# Mutational analysis of a nanobody against an HTH IS408-type domain

## The starting complex

The starting design is a nanobody (VHH) modelled against a largely helical surface of a bacterial HTH IS408-type domain-containing protein. Every structure and binding outcome here comes from computation, not from experiment.

Target sequence: MRKIHEILRLRFDCGLSGRDIFRSTSVSRSTVSDYLLRASAAGFSWPFPEGMDEAGLERLLFPSARGGTAGTAFARVA

Starting nanobody: QVQLVESGGGLVQPGGSLRLSCAASGFTLRYYDVNWYRQVPGQGLEWVTSIYDDGGTDYADSVKGRFTVSRDNPKSTVSLQMNSLKPEDTGVYYCMAWDPDDDPYFHWGQGTQVTVSS

Structure prediction before any mutation:
Amino acid sequence: MRKIHEILRLRFDCGLSGRDIFRSTSVSRSTVSDYLLRASAAGFSWPFPEGMDEAGLERLLFPSARGGTAGTAFARVA
Amino acid sequence: QVQLVESGGGLVQPGGSLRLSCAASGFTLRYYDVNWYRQVPGQGLEWVTSIYDDGGTDYADSVKGRFTVSRDNPKSTVSLQMNSLKPEDTGVYYCMAWDPDDDPYFHWGQGTQVTVSS
């Protein structure tokens, strides 16, 4: 389990910085930054959509390479 | 004002080596974590490696032992040494800088192409 929900909640509900999220969890700084980047690229906003579980968040942040939005998300952030 | 520029990409045969550079301007790189990502044709964006502001590093399993990331804060650069390159390493490589103590704003470069092919 990638703990995506916890990281996003700590950032967007609690307002913690990336370093504070790292200190508060067992998740590395590289993982924290990667999840925050991918959430931004996916247009994620707090609060979570009703019924969104960890698997749904994983699919949102790590879509299938074929036809997924991940291939275009980087260009839009830049 | 704030800018990251990647360089050092090119065409190389399998088993070869390349050294990528990420040059920062308009901000003090010393306070930033730097991540390398790659976008492989037909795939999404893939995290490759990170170097933290204190010099600590982390690597994706697919590149451990082959890639080495380093930073030179006086020169405002981060380098990615890529050895034992494989065709699956082909992609556009991006550096991204992020201040872990501030609101996340991700500074990106424009990318440099790496092609590993015989």

Numbering is sequential along each chain rather than following an antibody scheme, and residues belong to the nanobody unless marked as the target's.

In CDR3, P100 forms backbone hydrogen bonds with target G18 and R19, while D101 and D103 make salt bridges to target R19 and R11, respectively. D33 in CDR1 and D53 in CDR2 both pair with target R29. F106 and the framework residues Y37 and W108 gather around target L37. Each design below is made from, and compared with, the working design, meaning the best so far.

## CDR3 and the contacts around target R29 to S33

Design 1 combines D103->E and P104->K in CDR3. D103 pairs with target R11, and P104 rests against target R11 and L36. The ranking is essentially unchanged, and neither mutation is kept. E103 preserves the salt bridge and adds a hydrogen bond to the backbone of target G18, whereas K104 only grazes target R11. Gains at one position may offset losses at the other.

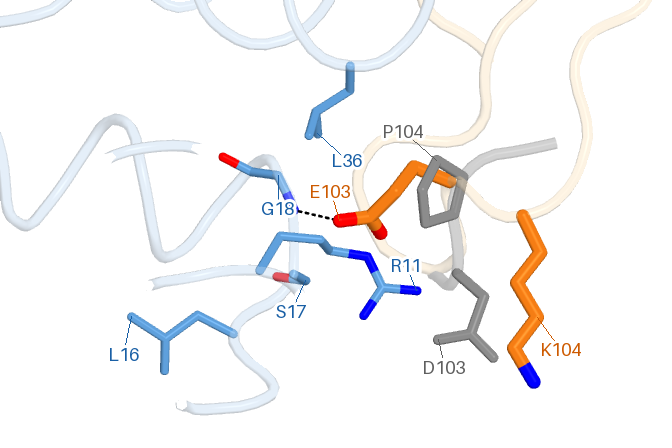
D103->E and P104->K near target R11, G18 and L36, with old side chains gray, new ones orange and target residues blue. Only one of the repeated predictions is pictured each time, with dashes for its possible hydrogen bonds; the text goes by what most predictions agree on, which may be fewer bonds.

Design 2 makes N35->F in CDR1, replacing a side chain that hydrogen bonds to target S33. It ranks about level and is set aside. The ring lies against the same serine, while D58 loses its hydrogen bond to target S30, suggesting an even trade of polar contact for packing.

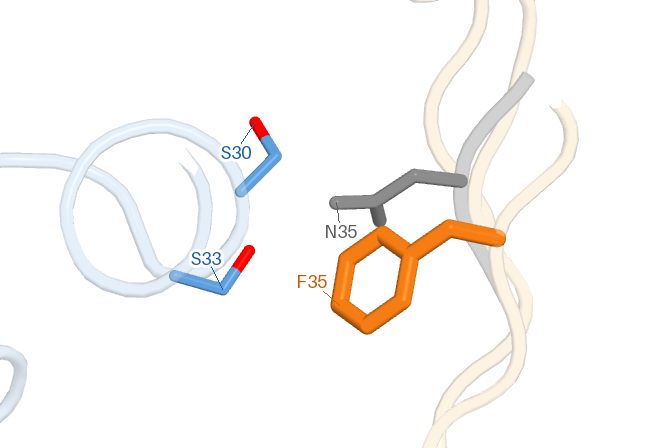
N35->F beside target S30 and S33.

Design 3 carries W98->Y and D102->N in CDR3. W98 covers target G18 and S33, and D102 just brushes target S17. Predicted affinity holds roughly steady, so the working design stays. Y98 retains only the contact with target S33, and N102 remains peripheral. A smaller aromatic ring seems adequate here.

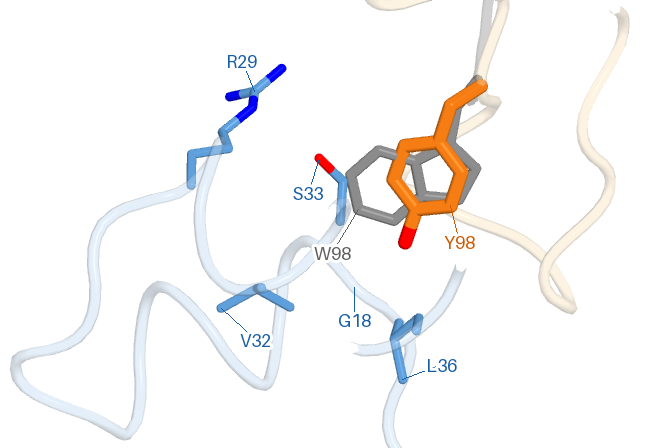
W98->Y among target G18, V32, S33 and L36.

Design 4 introduces Y52->D in CDR2, where the tyrosine lies against target R29 and S30 and hydrogen bonds to the latter. There is no clear predicted gain or loss, and the mutation is dropped. D52 forms a salt bridge with target R29, but the hydrogen bonds from N35 and D58 disappear, possibly cancelling the benefit.

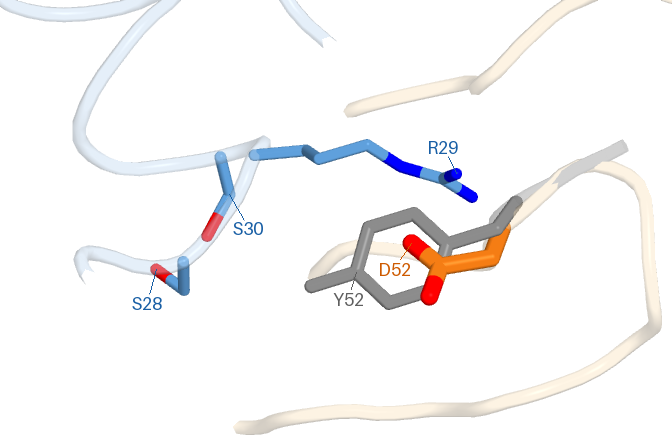
Y52->D next to target S28, R29 and S30.

Design 5 pairs Y31->N, at a CDR1 position without steady target contact, with P104->I, where proline meets target R11 and L36. It ranks alongside the working design and is not adopted. N31 stays off the interface, and I104 touches only target L36, so the branched side chain appears to find no new surface.

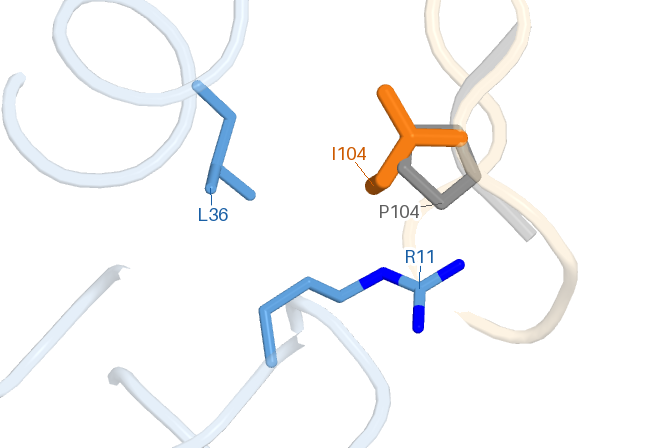
P104->I with target R11 and L36.

Design 6 makes P100->Y and F106->I in CDR3. Besides its backbone bonds, P100 leans on target R19 and R29, while F106 covers target L36 and L37. The design ranks lower and is discarded. No reliable pose emerges, so contacts cannot explain the result, and neither mutation can be singled out.

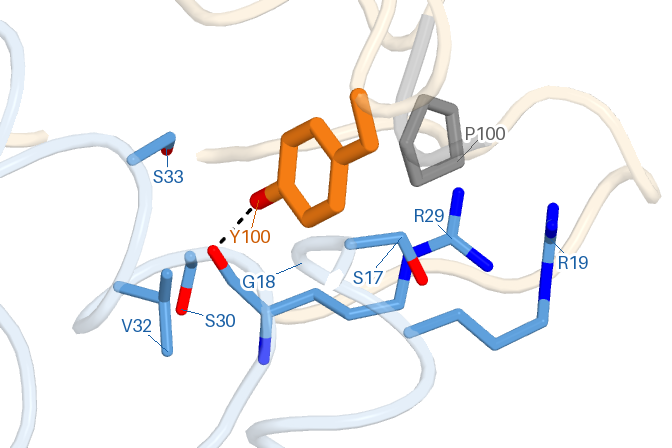
P100->Y near target G18, R19 and R29.

Design 7 uses Y52->S to remove the ring that sits against target R29 and S30. The ranking hardly moves, and tyrosine stays. S52 makes only glancing contact with target R29, which suggests that the tyrosine's interactions contribute little overall.

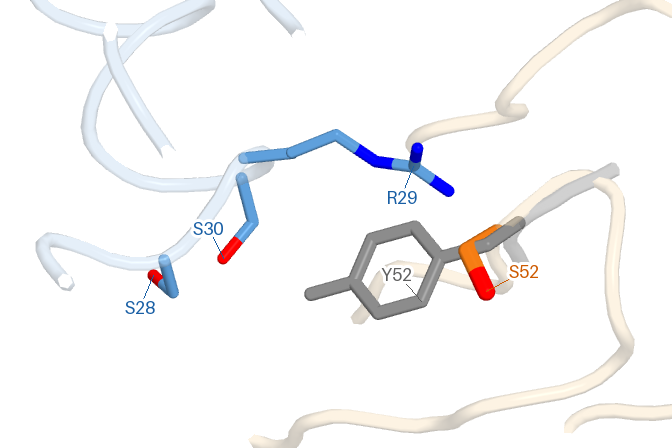
Y52->S beside target S28, R29 and S30.

Design 8 joins L29->F in CDR1 with Y52->W. L29 has no lasting contact with the target, while Y52 engages target R29 and S30. Predicted affinity increases, and this becomes the working design. W52 lies against target R29, D58 settles onto target S30, and W98 reaches target L36, although N35 loses its hydrogen bond. A broad indole may suit the flat guanidinium group of arginine. However, F29, still away from the target, could help by shaping CDR1, so the credit cannot be divided.

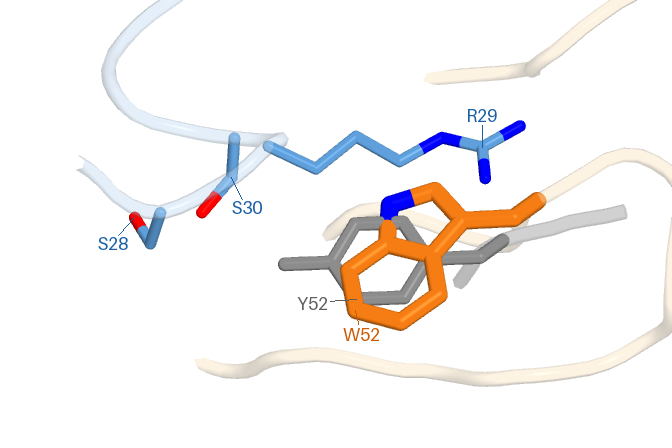
Y52->W with target S28, R29 and S30.

## CDR3 along target R19 and L37

Design 9 applies D101->P to the aspartate that lies against target R19 and pairs with its charge. The predicted loss is large, and D101 is retained. The pose shifts, P101 meets target S17 instead, and framework L45 loses its backbone hydrogen bond with target R38. Removal of the salt bridge is a likely cause, perhaps compounded by proline's restricted backbone.

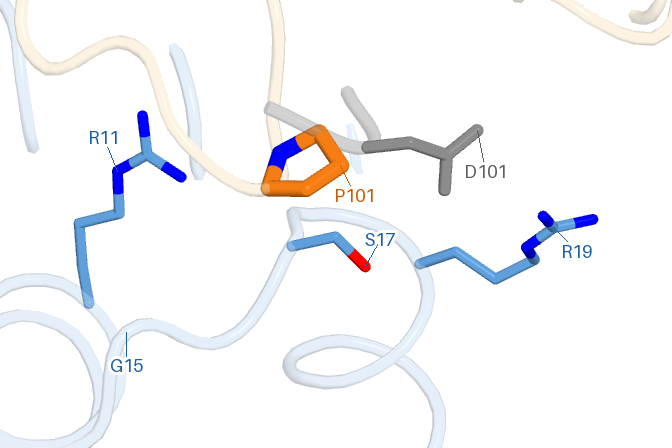
D101->P near target S17 and R19.

Design 10 combines M96->W and W98->A in CDR3. M96 skims target L37, whereas W98 contacts target G18, S33 and L36. It ranks about the same and is not carried forward. In a shifted pose, W96 meets target L37 and F74, A98 hardly reaches the target, and F106 and W108 give up some packing. The new tryptophan may compensate for the one removed.

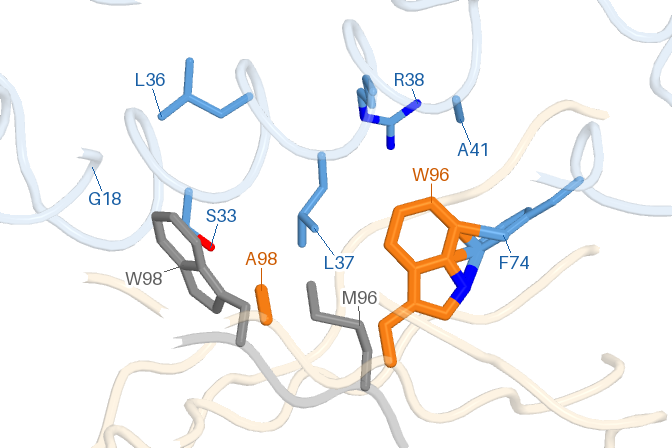
M96->W and W98->A among target G18, S33, L37 and F74.

Design 11 contains N35->G and P100->I. N35 now scarcely reaches target S33, while P100 bonds to the backbone of target G18 and R19 and rests on the arginine. Predicted affinity is little changed, leaving the working design in place. I100 preserves the backbone bonds and extends to target F22, while W98 and P104 lose some packing. The proline ring itself thus appears dispensable.

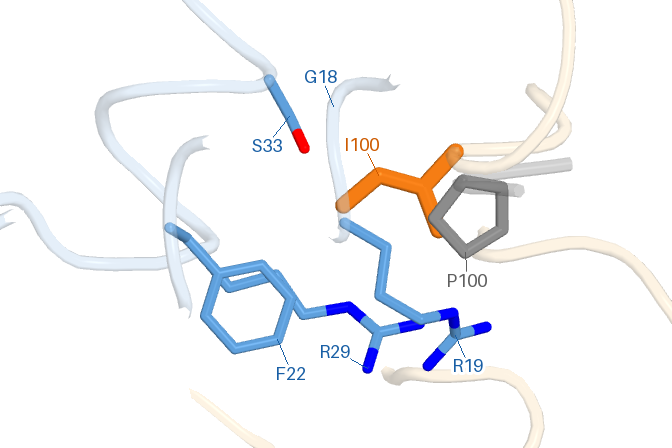
P100->I with target G18, R19, F22 and R29.

Design 12 makes D53->R and P100->L. D53 forms salt bridges with target R19 and R29, and P100 holds the backbone of target G18 and R19. The pair ranks far worse and is rejected. No dependable pose is available to interpret. Placing a positive charge beside these arginines plausibly causes repulsion, but a contribution from L100 cannot be excluded.

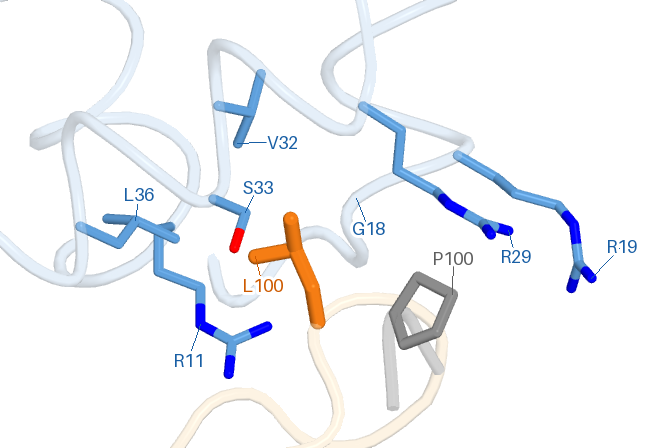
P100->L near target G18, R19 and R29.

Design 13 introduces S50->G in CDR2 together with D101->G. S50 lightly touches target S30, and D101 pairs with target R19. Predicted affinity decreases sharply, and neither mutation is kept. The binding mode is uncertain, but glycine cannot supply the salt bridge and may also loosen both loops.

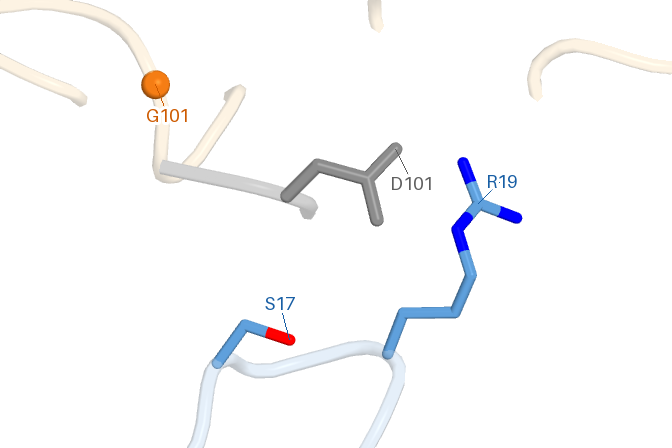
D101->G laid onto the working design's pose, beside target S17 and R19.

Design 14 makes only D101->T, exchanging the partner of target R19 for a neutral polar residue. It ranks far lower, with no trustworthy pose, and aspartate stays. Proline, glycine and threonine differ greatly in shape and flexibility, so the missing carboxylate is the simplest common explanation.

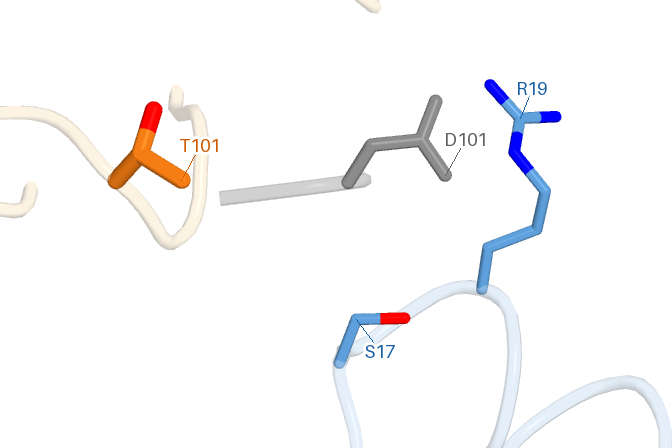
D101->T overlaid on the working design's pose, with target S17 and R19.

## The CDR3 flank near target R11 and the CDR2 edge

Design 15 makes P104->L, where proline currently contacts target R11. It ranks higher and becomes the working design. L104 keeps that contact and extends to target F12, while hydrogen bonding to target S30 passes from D58 to S50 and W52. Leucine's shape probably lets it reach a nonpolar surface that neither isoleucine nor lysine contacts, although those were tried in other backgrounds.

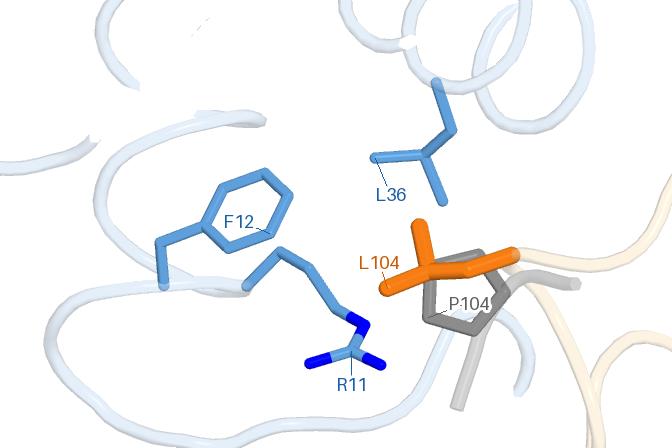
P104->L with target R11, F12 and L36.

Design 16 combines V34->M in CDR1 with D54->G in CDR2. V34 makes no consistent target contact, and D54 is at the fringe of target R29. The result is a predicted gain, and both mutations enter the working design. Neither new residue engages the target. D58 takes back the hydrogen bonding to target S30, and D53 loses its salt bridge to target R29. These contacts do not explain the gain, which may reflect internal packing or loop geometry.

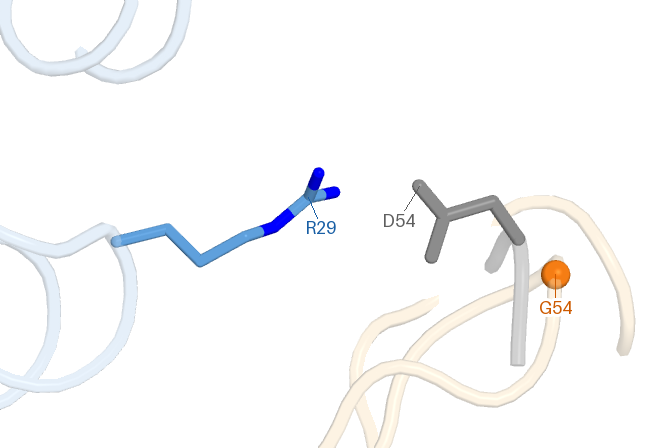
D54->G near target R29.

Design 17 carries L104->Q and F106->I. L104 lies against target R11 and F12, and F106 against target L36 and L37. A large predicted loss follows, and the working design stands. Q104 loses steady contact, and I106 keeps target L37 but trades target L36 for V77. D103 also loses its hydrogen bond to the backbone of target G18. Poorer hydrophobic packing is the likely cause. F106->I appears here and in design 6, making it suspect, but it is never tried alone.

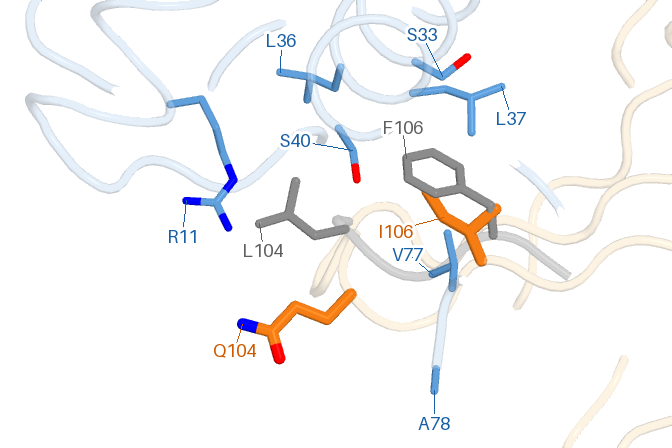
L104->Q and F106->I among target R11, L36, L37 and V77.

## The interface as a whole

Design 16 is the best overall, carrying L29->F, V34->M, Y52->W, D54->G and P104->L. It ranks far better than the starting design, and its interface is predicted with confidence.

Final nanobody: QVQLVESGGGLVQPGGSLRLSCAASGFTFRYYDMNWYRQVPGQGLEWVTSIWDGGGTDYADSVKGRFTVSRDNPKSTVSLQMNSLKPEDTGVYYCMAWDPDDDLYFHWGQGTQVTVSS

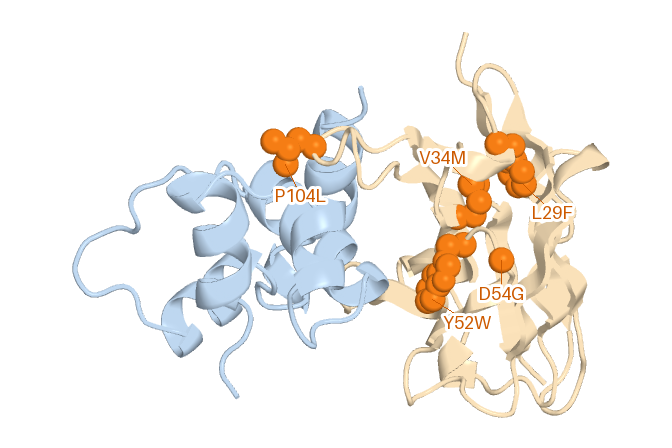
The whole final complex, with the target pale blue, the nanobody pale orange and side chains that differ from the start as orange spheres.

The predictions favor a binder that meets this target's arginines with acidic side chains. The evidence is strongest for D101 opposite target R19. D103 pairs with target R11, where glutamate also appears acceptable, and D33, never varied, pairs with target R29. Position 100 supplies backbone hydrogen bonds to target G18 and R19 with either proline or isoleucine.

Around these polar contacts, the models favor hydrophobic packing: leucine at 104 to reach target F12, and probably phenylalanine at 106 over target L36 and L37, supported by framework Y37 and W108. Positions 35, 52 and 98 are comparatively tolerant. F29 with W52, and M34 with G54, are supported only as pairs.

The predictions argue most clearly against removing the negative charge at 101. More tentatively, because these mutations come in pairs, they disfavor arginine at 53, tyrosine or leucine at 100, glutamine at 104 and isoleucine at 106.